Side-chain replacements in a nanobody against S-adenosylmethionine decarboxylase proenzyme

A tryptophan on a helix was the landmark of this site on the S-adenosylmethionine decarboxylase proenzyme from Bacillota. The site took in that helix and a neighboring strand, both carrying charged side chains.

Target sequence: MRALGRHVLAEVYGCSFEILNDIKKVEEIMVKAALEAGAEIREVCFHKFSPQGVSGVVVISESHLAIHTWPELGYAAVDVFTCGERVNPWDACRYLTEKFKAADVHATEIERGVIEPPQAAAVNL

Starting nanobody: QVQLVESGGGLVQAEGSLRLSCLVSGDVDSILLMGWYRQAPGKQREFVARIAPDGSTEYADSVRGRFTISKDNSKKTLYLQMGSLQPEDTAVYYCRLQARGLYWGQGTQVTVSS

Backbone model:
């Protein structure tokens, strides 16, 4: 592994208002997505906004998952950040895509923690 | 490399049926969704149907009850069974694969005459 972590950013489209506006359901799906990916849950924090919308974080031993929903648009922004090789963030994305009943998803993986120290010639360290 | 190749399009009379196929070649990593989109002349590409790895499906309201999406994992093929076709279904139909990579087919023309 050349990077410390894998960060999947997922745009989730075409979800029902009712699912995306239900804080208990959103939390359940996100926690189960983490478990399906093989993660170990550490902390969970979800908030319901007025008049609508849910934001939340699932802290795992291998980093975190995060979400913010726009039920009025049928859209959610999802982050799945994992470190190590045990947890596959794409398994979490598959689970949440299925359970949110998304019509479409656009997902991109970004490597995080690509650490390259400055060249020795650059300065005195 | 991953390729999607559609087939089964053509000219059909209103109320007719067609079955589209999309053959997936190559090694695909981390499938999230497989689906069909369509684009009529002068319009934006629009969602038609999708199927997830667990077999769950979703449809656009305009095609619900008339179209059926399915897959055959052993043949690496996605299908769209289109029934009760109407002239407004005329479009280029595209296969789409949402995975670790994002893939589109070249499209297949469906023309429904009145």
């Amino acid at each position: 592994m050349r990077a410390l972590g894998r960060h999947v950013l997922a745009e989730v489209y075409g979800c029902s208002f009712e699912i995306l506006n239900d804080i208990k359901k959103v939390e359940e799906i996100m926690v189960k997505a983490a478990l399906e990916a093989g993660a170990e849950i550490r902390e969970v924090c979800f908030h319901k906004f007025s008049p609508q919308g849910v934001s939340g974080v699932v802290v795992i031993s291998e980093s975190h998952l995060a979400i913010h929903t726009w039920p009025e648009l049928g859209y959610a922004a999802v982050d799945v950040f994992t470190c190590g090789e045990r947890v596959n963030p794409w398994d979490a994305c598959r689970y949440l895509t299925e359970k949110f009943k998304a019509a479409d998803v656009h997902a991109t993986e970004i490597e995080r923690g690509v650490i390259e120290p400055p060249q020795a010639a650059a300065v005195n360290l | 490399q991953v390729q999607l190749v559609e087939s089964g399009g053509g000219l059909v009379q209103a109320e007719g049926s067609l079955r589209l196929s999309c053959l997936v070649s190559g090694d695909v990593d981390s499938i999230l969704l497989m689906g069909w989109y369509r684009q009529a002349p002068g319009k934006q590409r629009e969602f038609v149907a999708r199927i997830a790895p667990d077999g769950s499906t979703e449809y656009a309201d305009s095609v619900r009850g008339r179209f059926t999406i399915s897959k055959d994992n052993s043949k690496k093929t996605l299908y769209l069974q289109m029934g009760s076709l109407q002239p407004e279904d005329t479009a280029v139909y595209y296969c789409r694969l949402q995975a670790r990579g994002l893939y589109w087919g070249q499209g297949t023309q469906v023309t429904v005459s009145s």

Both chains are numbered sequentially, not by an antibody scheme. All structures and binding effects described here were computed, and experiments would be needed to confirm them.

In the starting model, the binder's CDR1 lay across the target's helix and strand, from W90 to V105. CDR2 met target R94, E98 and the stretch from K101 to A103, while CDR3 followed the strand from D104 to E109. From the binder's framework, Y37 hydrogen-bonded to target D104 and F47 rested against A103. Each mutant was made from the working design, meaning the best sequence up to that point.

R96->V, in CDR3, was strongly disfavored by the calculation. The arginine had formed a salt bridge with target D104, and with valine the model found no reliable placement for the nanobody. A short, uncharged side chain cannot pair with a carboxylate, so loss of the bridge was the likely cause.

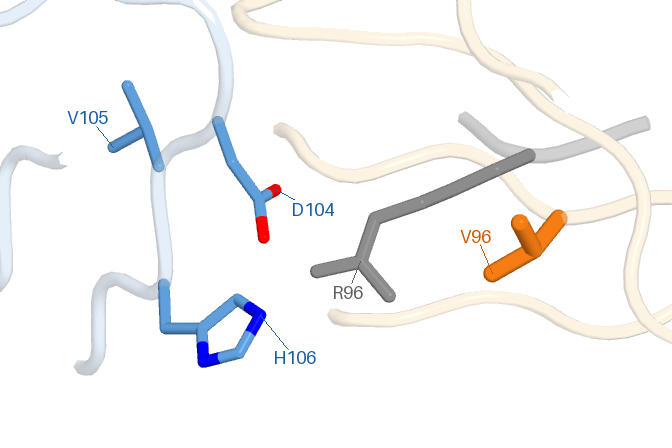
The binder's R96->V is shown with the old side chain in gray, the new one in orange, and target D104, V105 and H106 in blue. Each close-up shows one of several predicted models, with close polar atoms joined by dashes; a bond that most other predictions lack is treated as absent in the text.

With L33->P, in CDR1, predicted affinity fell sharply. The leucine had lain against target T97, D104 and V105, spanning helix and strand, and the mutant gave no trustworthy complex. Proline has less reach, lacks a backbone NH and restricts the chain's shape, any of which could have disturbed the fit.

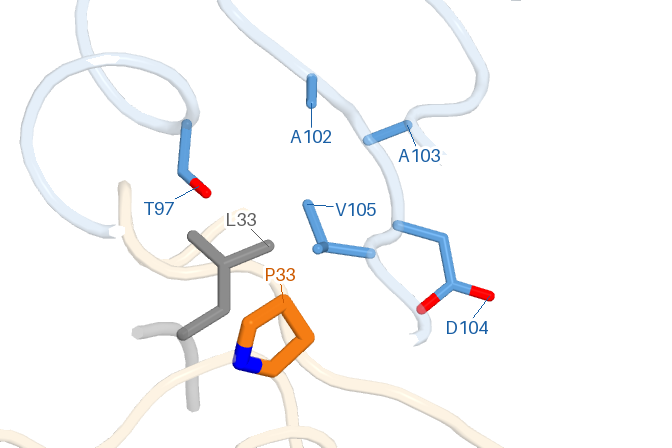
L33->P is shown with target T97 and A102 through V105.

The pair S30->F in CDR1 and D54->I in CDR2 was far inferior by the score. The serine had touched target W90. The aspartate had made a backbone-mediated hydrogen bond with target E98, despite their like charges. The mutant's position on the target was uncertain, and the penalty could not be assigned to either hydrophobic replacement alone.

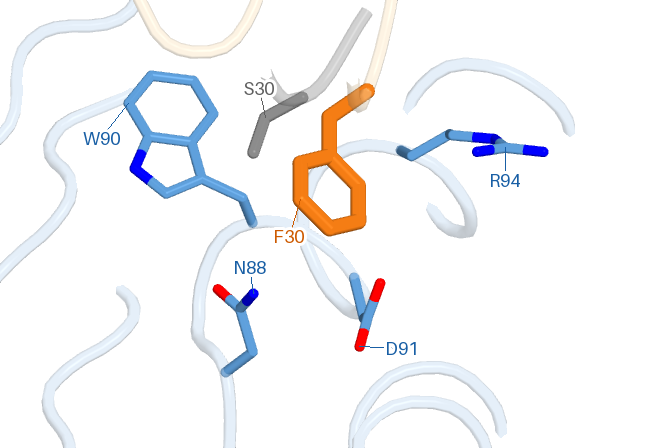
S30->F is shown with target N88, W90, D91 and R94.

R50->I, in CDR2, made the nanobody much less likely to bind, by the model. The arginine had hydrogen-bonded to the backbone of target A102 and leaned on A103. Isoleucine is shorter and has no side-chain donor, which may explain why no convincing complex emerged.

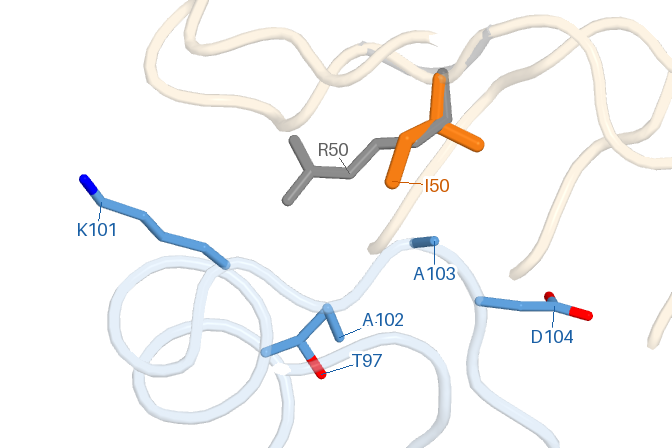
R50->I is overlaid on the earlier design's pose, beside target T97 and K101 through D104.

R96->H, in CDR3, lowered predicted affinity steeply and left the binding mode unresolved. Histidine is polar, but it is shorter than arginine and mostly uncharged at neutral pH. Taken with the valine result, this suggested that target D104 called for a partner with both length and positive charge.

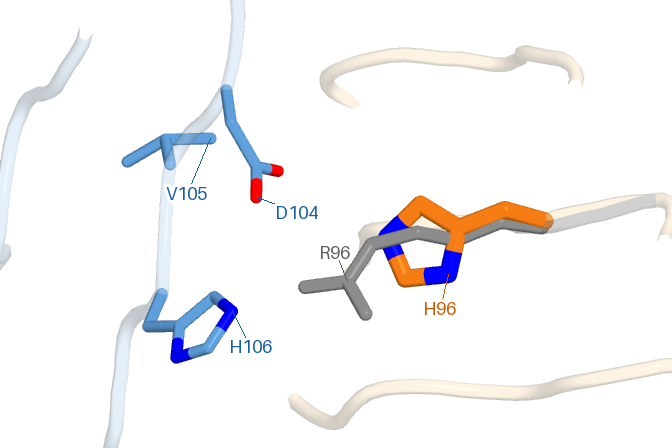
R96->H is superimposed on the earlier design's pose, with target D104, V105 and H106.

E58->K, in CDR2, was strongly favored by the calculation. The glutamate had simply rested against target K101, whereas the lysine hydrogen-bonded to the backbones of G14 and K101 and touched A103. Charge alone would argue against putting one lysine near another, but backbone carbonyls accept hydrogen bonds, and these loops probably suited a donor better than a carboxylate. Elsewhere, binder Q98 gained a hydrogen bond to target D104, and binder L102 came against target H106. This mutant became the working design.

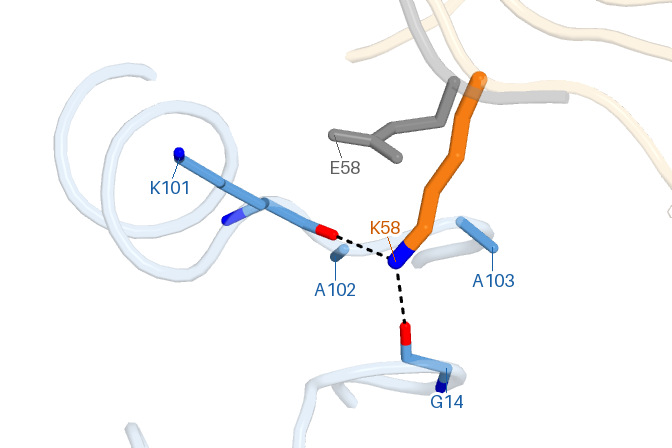
E58->K is shown with target G14, K101, A102 and A103.

Combining S30->Y in CDR1 with R50->N in CDR2 gave a mutant far inferior by the score, which could not be docked with confidence. Tyrosine added bulk where serine had met target W90. Asparagine can donate hydrogen bonds, but it may have been too short to reach the target's A102 backbone as arginine had. Either replacement could have been responsible.

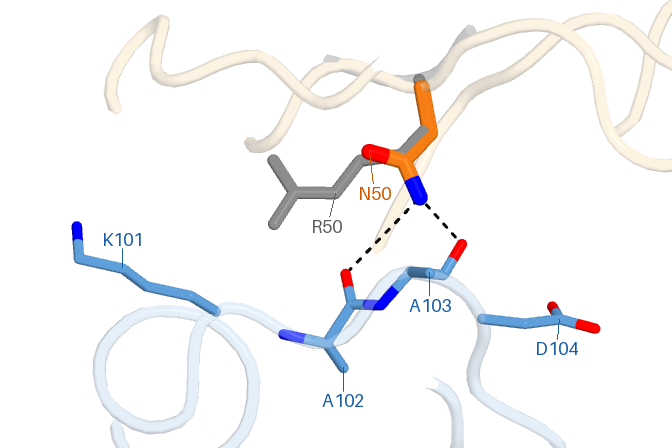
R50->N is shown with target K101 through D104.

After L32->Y, in CDR1, the nanobody was much less likely to bind, by the model. The leucine had nestled among target W90, C93, R94 and V105, between helix and strand. No dependable pose was found for the mutant, and a plausible reading was that this space could not take a larger, rigid ring with a polar tip.

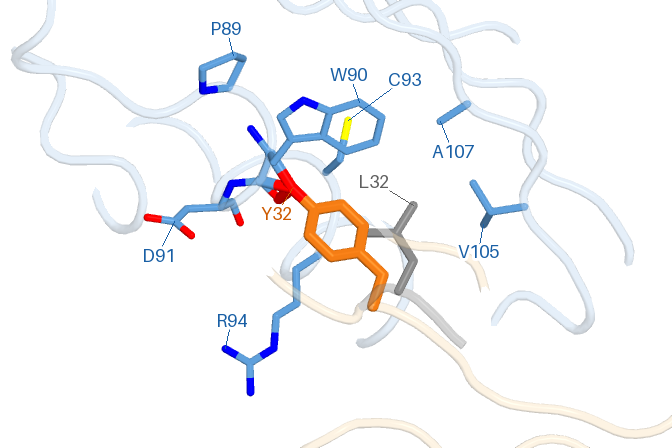
L32->Y is shown among target residues including W90, C93, R94 and V105.

R100->F, in CDR3, brought a large fall in predicted affinity. The arginine had lain against target W90 and formed a salt bridge with E109, although it sat near the target's positive R6. Phenylalanine touched both W90 and E109 and removed the like-charge pairing, but it could not make the bridge. That attraction apparently outweighed any repulsion from R6.

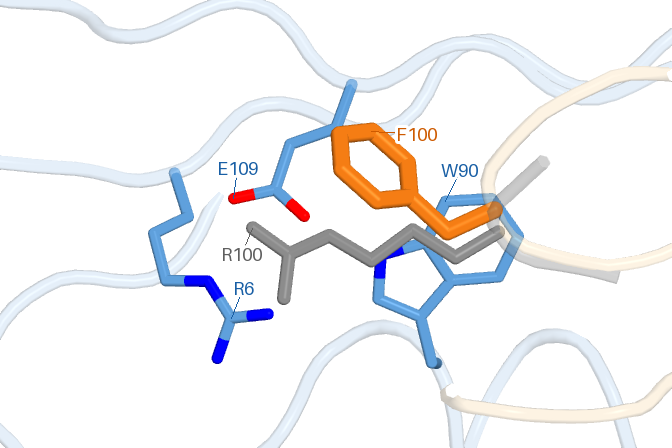
R100->F is shown with target R6, W90 and E109.

R50->Y in CDR2, together with L102->F in CDR3, was heavily disfavored by the calculation. Aromatic rings took the places of the arginine that bonded to the target's A102 backbone and the leucine that touched target H106. The predicted complex was too uncertain to interpret, and this mutant could not separate the two effects.

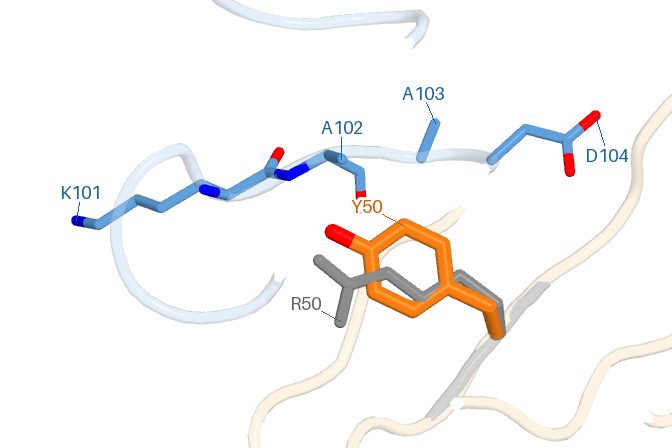
R50->Y is overlaid on the earlier design's pose, next to target K101 through D104.

The mutant carrying L32->Y in CDR1 and R100->L in CDR3 was far inferior by the score and had no well-defined pose. The tyrosine had already been costly alone. Leucine at binder position 100 did not rescue it and had no charge to offer target E109.

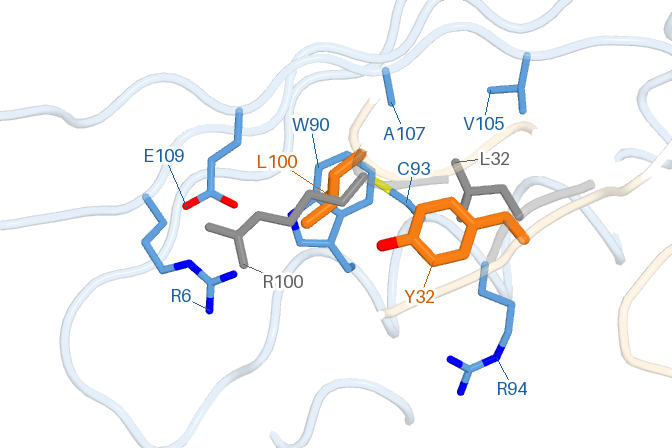
L32->Y and R100->L are placed on the earlier design's pose, with target residues including R6, W90, C93, V105 and E109.

With L102->T, in CDR3, predicted affinity rose. Leucine had only touched target H106, while threonine kept that contact and added a hydrogen bond, so a small hydroxyl-bearing residue seemed better suited to the histidine. Binder Y37 and R96 also settled against target D104, and R96 gained a hydrogen bond to the V105 backbone, though binder Q98 lost its bond to D104. The benefit may have come partly from these shifts along the strand. T102 joined K58 in the working design.

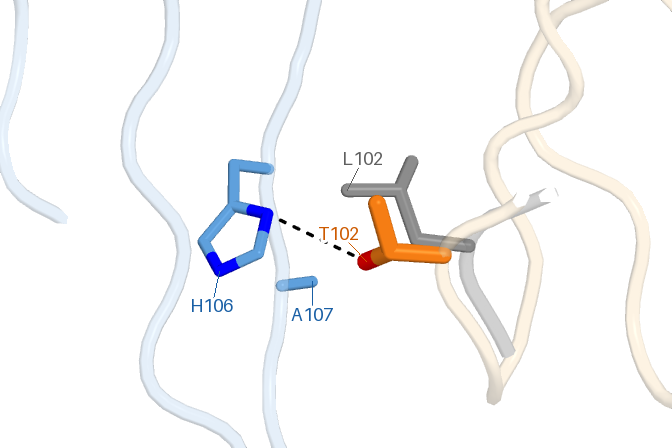
L102->T is shown with target H106 and A107.

R50->Y, now made alone in CDR2, left the nanobody much less likely to bind, by the model, and without a credible placement. Tyrosine was therefore harmful even without phenylalanine at binder position 102. Like isoleucine and asparagine, it probably could not reproduce the flexible reach and hydrogen bonding that arginine offered the target's A102 backbone.

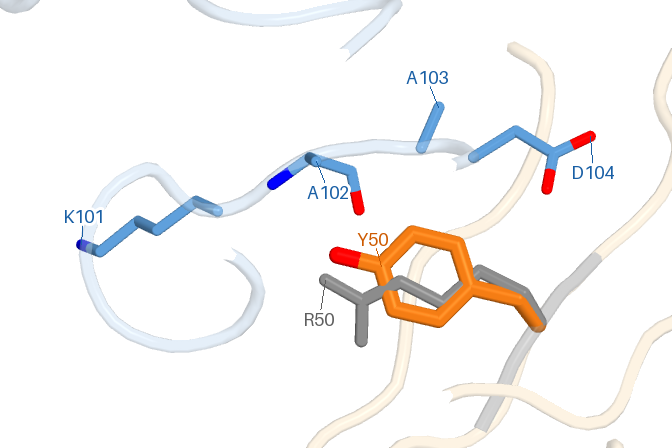
R50->Y is superimposed on the earlier design's pose, with target K101, A102, A103 and D104.

L32->Y, repeated in CDR1 with T102 present, was strongly disfavored by the calculation. Again the model could not settle on a complex. The change in CDR3 had evidently not made tyrosine an acceptable substitute beside target W90, C93 and R94.

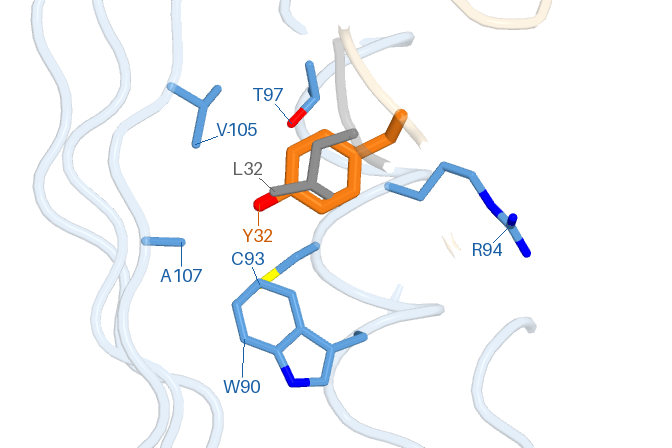
L32->Y is shown with target W90, C93, R94, T97, V105 and A107.

The adjacent CDR2 replacements A52->L and P53->V were superior by the score. Alanine had only grazed target E98, whereas leucine lay against both T97 and E98. Valine kept the contact that proline had made with target R94. Some packing was lost, between binder L32 and target V105, binder L33 and target T97, and binder Y37 and target D104. Fuller coverage of the helix may have outweighed those losses, but removing proline could also have relaxed the loop, and neither replacement was tested alone. Both entered the working design.

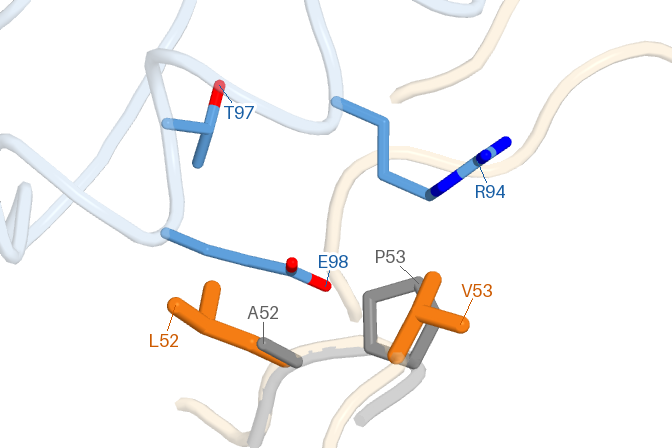
A52->L and P53->V are shown with target R94, T97 and E98.

When Q98->M and R100->E were made together in CDR3, predicted affinity fell. The glutamine had touched target V105 and H106 and, in this working design, hydrogen-bonded to the A107 backbone. Methionine contacted all of these and target W90, but gave up the bond. Glutamate stayed against W90 and traded the salt bridge with target E109 for one with R6, which put its negative charge near E109. The new contacts seemingly did not repay the polar ones lost, though each replacement's share was unknown.

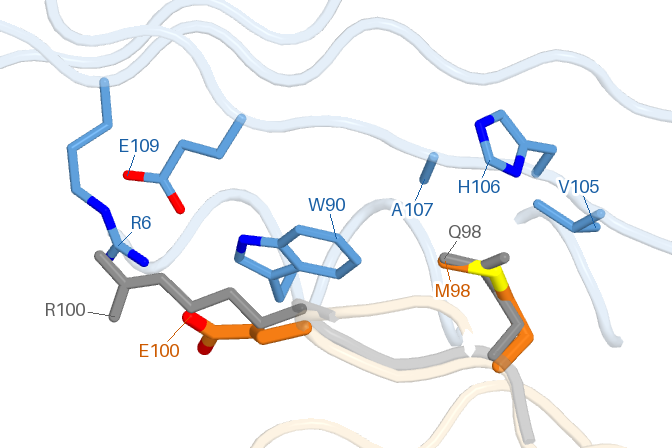
Q98->M and R100->E are shown with target R6, W90, V105, H106, A107 and E109.

A99->S with R100->Y, also in CDR3, made binding much less likely, by the model. Serine, like alanine, only brushed target W90 and A107. Tyrosine remained against W90 but lost the salt bridge to target E109. Binder T102 regained contacts with target H106 that had faded in the working design, without offsetting the loss. The resemblance to R100->F pointed to the missing bridge, although the serine could not be ruled out.

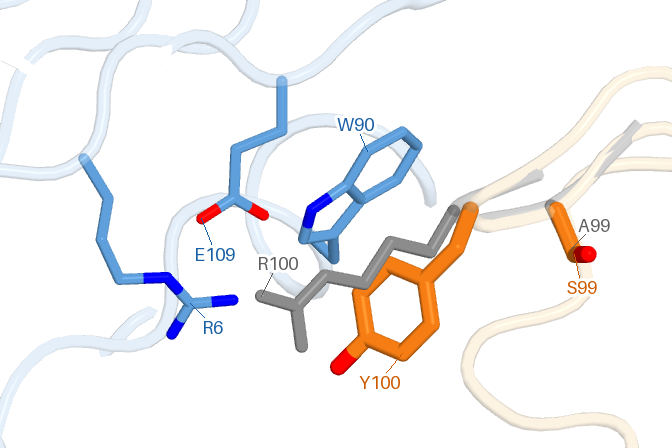
R100->Y and A99->S are shown with target R6, W90 and E109.

The best design overall carried A52->L, P53->V, E58->K and L102->T. It was far superior to the starting nanobody by the score, and its interface was predicted with confidence.

Final nanobody: QVQLVESGGGLVQAEGSLRLSCLVSGDVDSILLMGWYRQAPGKQREFVARILVDGSTKYADSVRGRFTISKDNSKKTLYLQMGSLQPEDTAVYYCRLQARGTYWGQGTQVTVSS

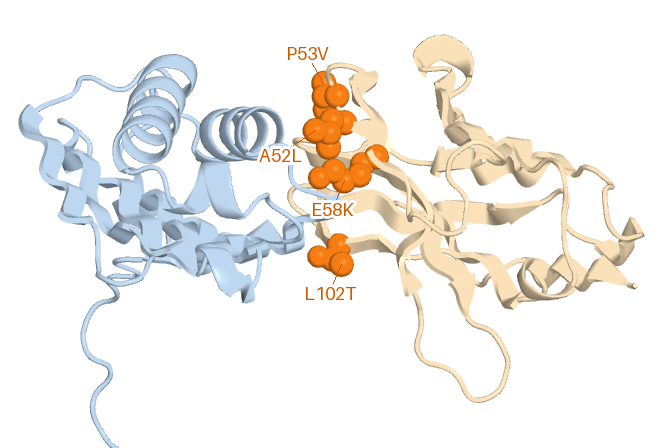
The whole final complex is shown with the target in pale blue, the binder in pale orange, and the side chains that differ from the start as orange spheres.

Along the target's strand and loops, the predictions favored long, positively charged donors: binder R96 for D104 and the V105 backbone, R50 for the A102 backbone, K58 for the G14 and K101 backbones, and R100 for E109, with additional contact on W90. Binder Y37 and Q98 added hydrogen bonds to target D104 and the A107 backbone, respectively, though neither was varied alone. Threonine was preferred to leucine at binder position 102, but its bond to target H106 came and went between models and was absent from the final one.

Toward the helix, the predictions favored aliphatic side chains: binder L32 among target W90, C93 and R94, and the L52 and V53 pair over R94, T97 and E98, with binder L33 nearby on the strand. They argued against tyrosine at binder position 32, proline at 33, and trading the arginines at 50, 96 or 100 for shorter or aromatic residues, even where the target's tryptophan made another ring look inviting.